Target, a bacterial polymerase nucleotidyl transferase domain-containing protein: MDLEALRTRREAILSLCARHGAVRVRVFGSVARGEARGDSDLDLLVVFEEGRTLLDHARLKLALEGLLGVRVDVVSERGLAPRLREQVLREAIPL

Starting binder, a 73-residue minibinder: MSDEELFLLLIDTILTIAKYMGISEKIVKGIKKKLESKLPNAKEMIEIIAPMIEKEDQKFIREIAEKVAKKLQ

The predicted pose of the binder on its target:
């Protein structure tokens, strides 16, 4: 899945994220770098609202995988290690 | 969704979190391999994964692991 294909599903993705308390949705990794292949994993960077739990995170991951037919890594911005932060934030782009 | 399916989904979610918390890919792959070798024993699996997560999340996932273990008895 490439970025253009992903963006045709933008509203559905944002709706699922919002349902599970995830906002500020950005793409990073191979899709954001234009290096994705058809079976590439999708890396999404999000901010979870206060009070959201591991269960919300897990359910969002499952829902996105069901919608998109690819493995999805949902990554919380607040949980990002300092040494990874610069790289991830530099390549992250809005849907 | 069964308790076992939920437990495995939570494990997979935790491994993703660990990767981006700065735990090396080599270590995460090793942990994943250990977890796979204990499947479906939730009690053994939880002891492998619990140190990687916050106390509140530990409590929640241990409750799920207990439900999975009870069903096997």

The site comprised a helical face of the target bearing Leu54, Leu55, His57, Ala58, Lys61 and Leu62, together with neighboring strands and loops. In the starting design, helix 1 of the binder lay along this face, and its Tyr20 reached target Phe28, Val75 and Leu80. Helix 4 contributed Asp57 and Phe60, which rested against target Leu54 and Leu55, respectively. All structures and outcomes described here were model predictions rather than experimental results.

For binding to the target, Glu36Lys was predicted to be detrimental relative to the starting design. This helix 2 position made no lasting target contact with either charge. Elsewhere, binder Tyr20 lost its hydrogen bond to target Asp43, while binder Leu9 and Asp57 gained contacts. Any effect of the charge reversal was presumably indirect.

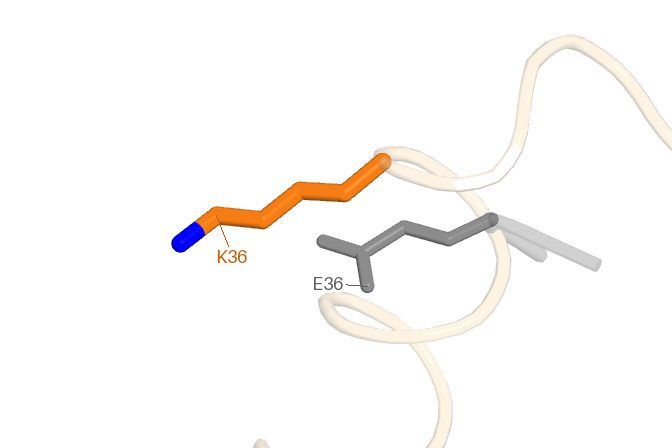
Glu36Lys, with no target residue near enough to draw; close-ups show old side chains in gray, new ones in orange and target residues in blue. Each close-up shows one of several predicted models, with close polar atoms joined by dashes; the discussion ignores those that don't recur across predictions.

Relative to the starting design, Leu9Phe was predicted to bind far worse. In helix 1, leucine had packed against target Ala58 and Leu62; phenylalanine kept both contacts and also reached Lys61. The added contact brought no benefit, suggesting that a rigid aromatic ring fitted this surface less well than leucine.

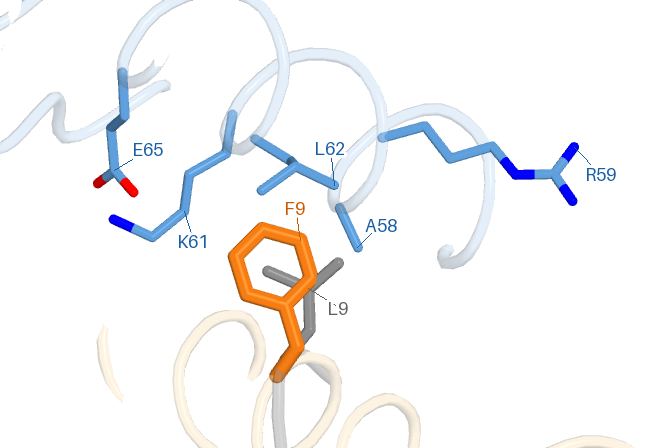
Leu9Phe with target Ala58, Lys61 and Leu62.

Glu4Pro+Ile46Ala+Ile53Asn+Gln58Glu was flagged for a large predicted affinity gain. Of the changed residues, only Asn53, in the loop before helix 4, approached the target, grazing Gly51, Arg52 and Thr53. The surrounding interface rearranged, however. Binder Asp57 and Phe60 gave up their original packing, Ile49 settled against target Leu54, and binder Ala50 and Met52 formed backbone-to-backbone hydrogen bonds with target Leu55 and Leu54, respectively. Satisfying these main-chain groups may have anchored the end of helix 3, although no single change could be credited. This candidate became the best design so far.

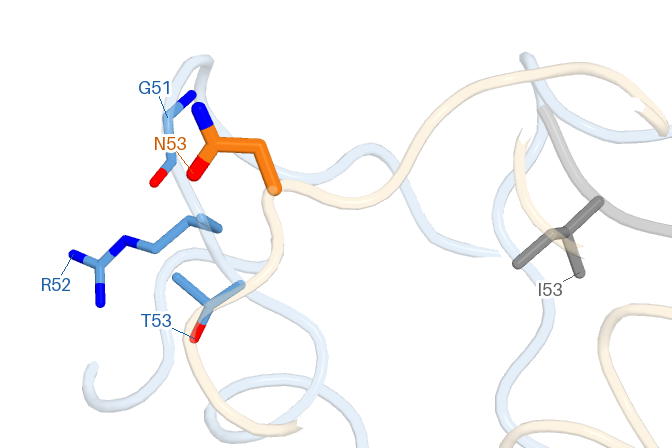
Ile53Asn with target Gly51, Arg52 and Thr53, the old binder superposed on the new pose.

The Leu9Val+Tyr20Val+Glu56Asp+Phe60Val variant was expected to bind much less tightly than the best design so far. No reliable binding mode was obtained. Every change shortened a contacting side chain: Leu9 had met target Ala58 and Leu62, Tyr20 the hydrophobic patch around Val75, Glu56 target Arg78, and Phe60 target Leu54. Lost packing was a plausible cause, but the individual contributions could not be separated.

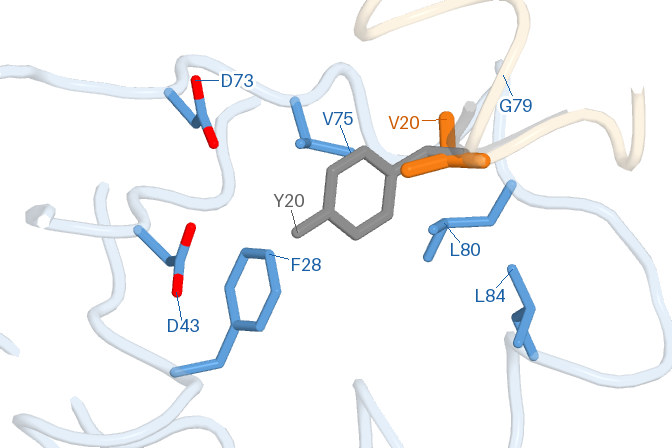
Tyr20Val with target Phe28, Val75 and Leu80.

When Glu56Phe was modeled, the complex was strongly destabilized. The helix 4 glutamate had lain against target Arg78, whereas phenylalanine packed on target Leu54. Binder Ile49 lost its contact with that leucine, and the backbone hydrogen bonds from Ala50 and Met52 disappeared. The ring may have competed for Leu54 and displaced this segment. Binder Lys32 also came near the like-charged target Arg71.

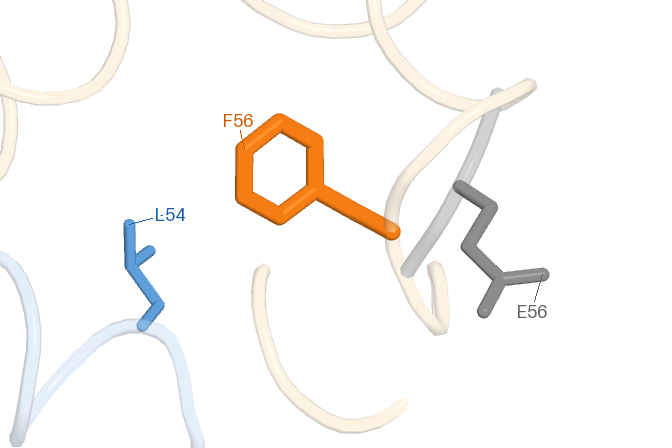
Glu56Phe with target Leu54, the old binder superposed on the new pose.

Thr16His+Ala50Glu+Pro51Tyr+Glu54Gln was predicted to weaken binding greatly. Binder His16 still touched target Asp73 but lacked threonine's hydrogen bond. Glu50 lost alanine's packing and backbone bond to target Leu55, and Tyr51 made no stable contact. Binder position 54 exchanged a hydrogen bond to target His57 for a backbone bond to target Leu54. Helix 1 also lost some packing. New contacts elsewhere evidently did not compensate, and no one change could be blamed.

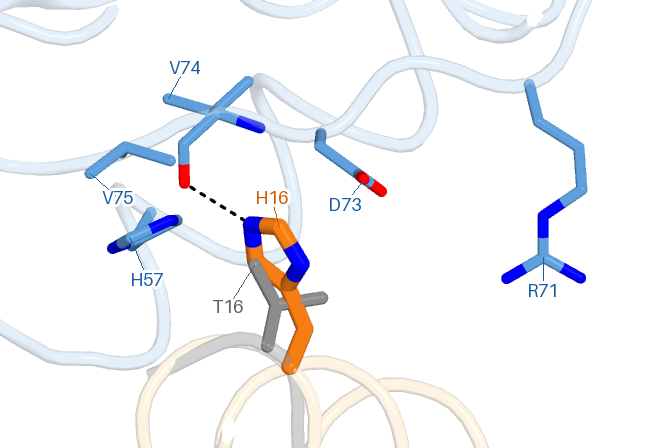
Thr16His with target His57, Arg71 and Asp73.

For binding to the target, Glu56Trp was predicted to be highly detrimental. Tryptophan gave up the contact with target Arg78 and only brushed target Leu54. As with phenylalanine, the contacts of binder Ile49, Ala50 and Met52 were lost. Both results suggested that a bulky aromatic in place of this glutamate disturbed the neighboring backbone pairing.

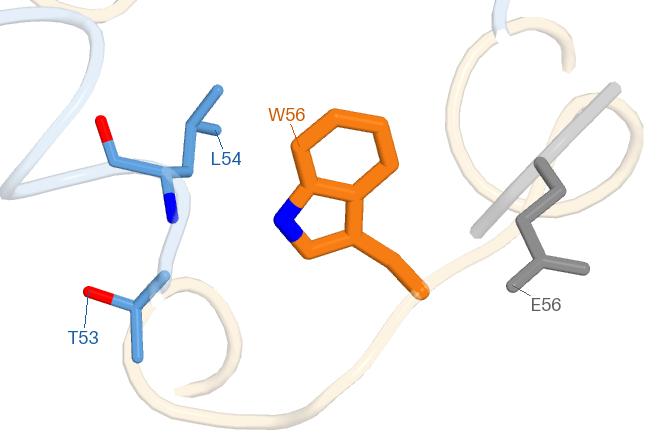
Glu56Trp with target Thr53 and Leu54, the old binder superposed on the new pose.

Relative to the best design so far, Leu15Gly was predicted to bind better. Neither residue at this helix 1 position contacted the target consistently, and glycine generally destabilizes helices, so the contacts offered no explanation. The change was carried forward in the new best design so far.

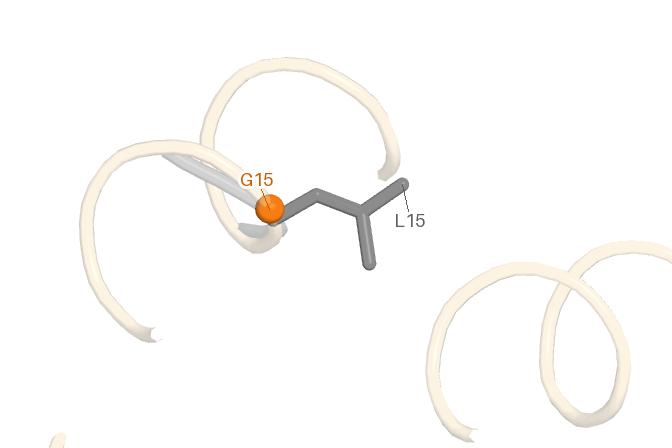
Leu15Gly, with no target residue near enough to draw.

Asp57Gly was flagged as probably making no difference to predicted affinity. Both residues at this helix 4 position only skimmed target Leu54, so the aspartate apparently contributed little. Packing by binder Met1, Thr13 and Ile49 was reduced without an evident penalty. The change was not retained.

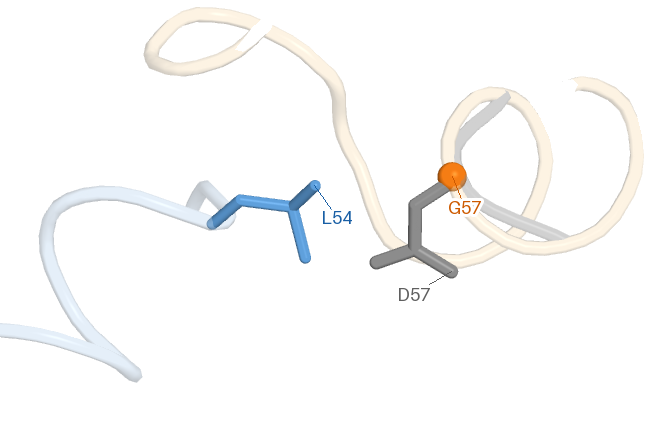
Asp57Gly with target Leu54.

The Leu10Phe+Asp12Val+Ile49Val+Ala50Leu variant was expected to bind far less tightly than the best design so far. It could not be placed on the target with confidence. Binder Leu10, Ile49 and Ala50 had all engaged target Leu54, and reshaping them together may have spoiled that fit. Valine also could not reproduce the salt bridges from binder Asp12 to target Lys61 and Arg71. The responsible change was not isolated.

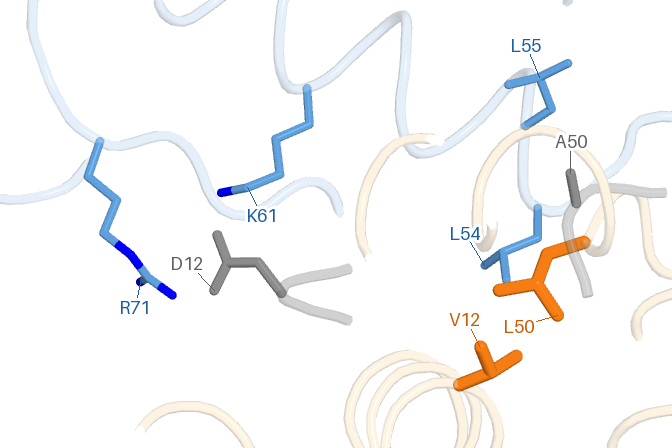
Ala50Leu and Asp12Val with target Leu54, Leu55, Lys61 and Arg71, the variant superposed on the earlier design's pose.

When Leu10Glu was modeled, the complex was severely destabilized. No dependable pose remained. The helix 1 leucine had packed against target Leu54, and a carboxylate there would probably have had to shed water with no compensating charge. This single change supported a need for nonpolar character at binder position 10.

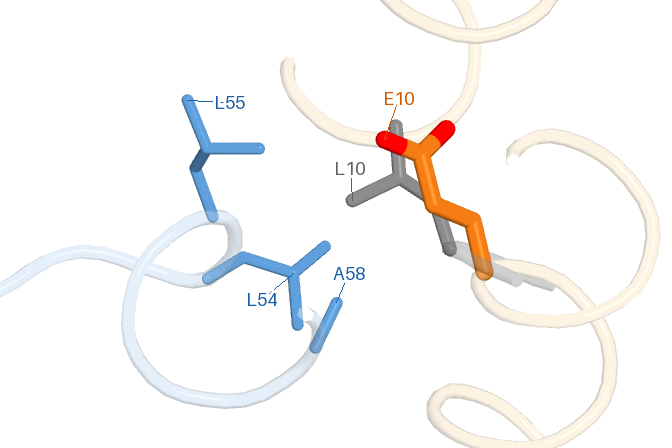
Leu10Glu with target Leu54, Leu55 and Ala58.

Gly22Ala was predicted to leave binding essentially unchanged. The loop glycine after helix 1 had lightly touched target Ala81 and Leu84. Alanine packed against target Arg83 and Leu84 and made a backbone hydrogen bond to Arg83, while binder Met1 lost contact with target Leu62. These peripheral differences apparently mattered little overall, and glycine was kept.

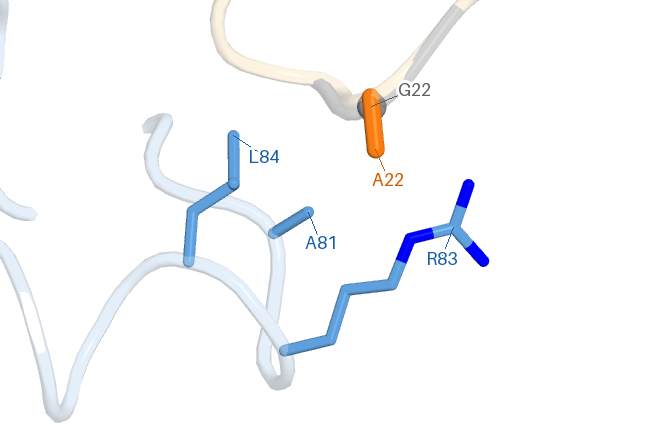
Gly22Ala with target Ala81, Arg83 and Leu84.

For binding to the target, Glu58Gln was predicted to be neutral. This helix 4 residue had only marginal contact with target Arg78 and Gly79 in either form, although binder Glu54 gained packing against target Phe48. Because the change restored the starting residue, it suggested that Gln58Glu was not needed to sustain the earlier gain. Glutamate remained in place.

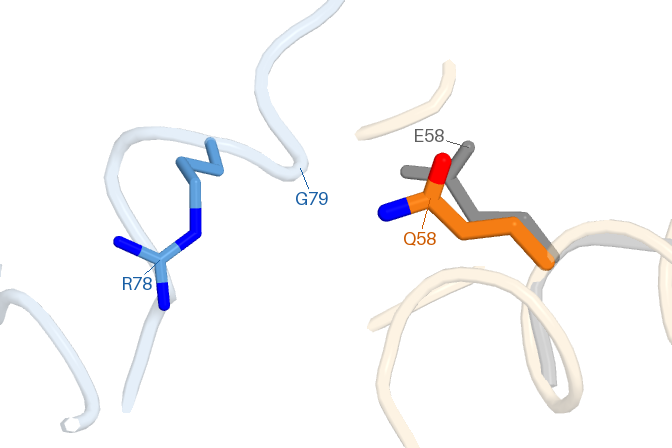
Glu58Gln with target Arg78 and Gly79.

Relative to the best design so far, Glu54Pro was predicted to bind worse. In that design, the glutamate at the start of helix 4 hydrogen-bonded to target Ser76 and formed a salt bridge with target Arg78. Proline could do neither and merely grazed target Arg52. Loss of these polar interactions was the likely cause, though proline's backbone constraint may have contributed.

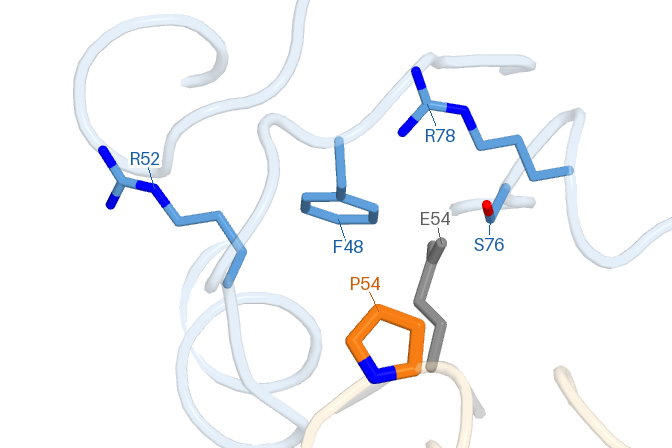
Glu54Pro with target Arg52, Ser76 and Arg78.

Asp57Glu was flagged as having little or no effect on predicted affinity. The longer side chain packed against target Leu54 and hydrogen-bonded to its backbone, where aspartate had scarcely reached. Together with the glycine result, this suggested a tolerant position at which extra contact added little. Aspartate was kept.

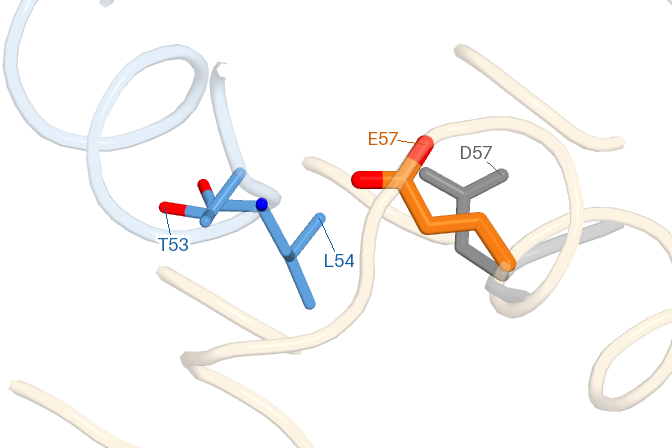
Asp57Glu with target Thr53 and Leu54.

The Lys19Arg variant was expected to bind about as well as the best design so far. Near the end of helix 1, lysine had brushed target Leu84; arginine also approached target Asp73 but formed no salt bridge. The exchange conserved charge at the edge of the site and was not adopted.

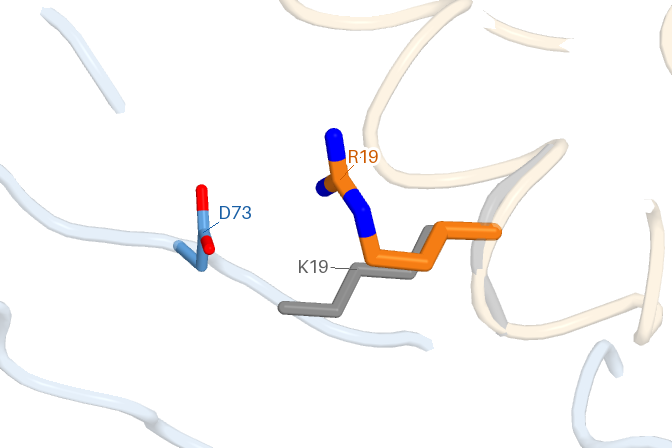
Lys19Arg with target Asp73.

The best design overall carried Glu4Pro+Leu15Gly+Ile46Ala+Ile53Asn+Gln58Glu. It was predicted to bind far better than the starting design, with a confidently modeled interface.

Final binder: MSDPELFLLLIDTIGTIAKYMGISEKIVKGIKKKLESKLPNAKEMAEIIAPMNEKEDEKFIREIAEKVAKKLQ

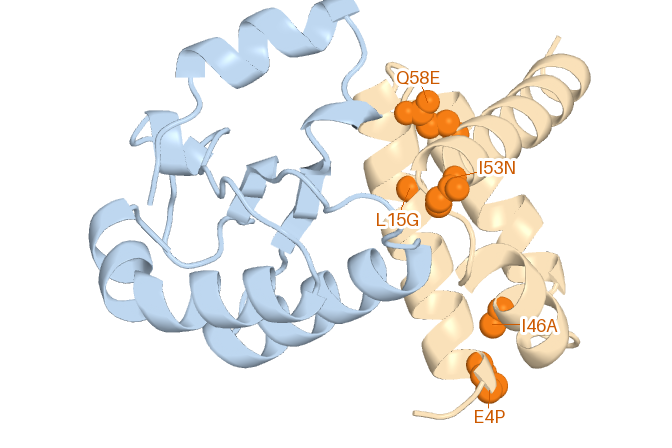
The final complex, with the target in pale blue, the binder in pale orange and side chains that differ from the start as orange spheres.

Overall, the predictions favored a binder that enclosed target Leu54 with aliphatic side chains, supplied by Leu10, Thr13, Ile14 and Ile49, and paired the backbone of Ala50 and Met52 with that of target Leu54 and Leu55. Leucine was preferred to phenylalanine at binder position 9, against target Ala58 and Leu62, and an acidic residue at binder position 54 suited target Ser76 and Arg78. The favored pose also placed binder Asp12 against target Lys61 and Arg71, Thr16 in a hydrogen bond with target Asp73, and the Tyr20 ring on target Phe28, Val75 and Leu80, although these three were only changed in combinations. Binder positions 19, 22, 57 and 58 tolerated the substitutions tried. The predictions disfavored a negative charge at binder position 10, aromatic rings at 9 and 56, proline at 54, lysine at 36, and shortening several contacting side chains at once.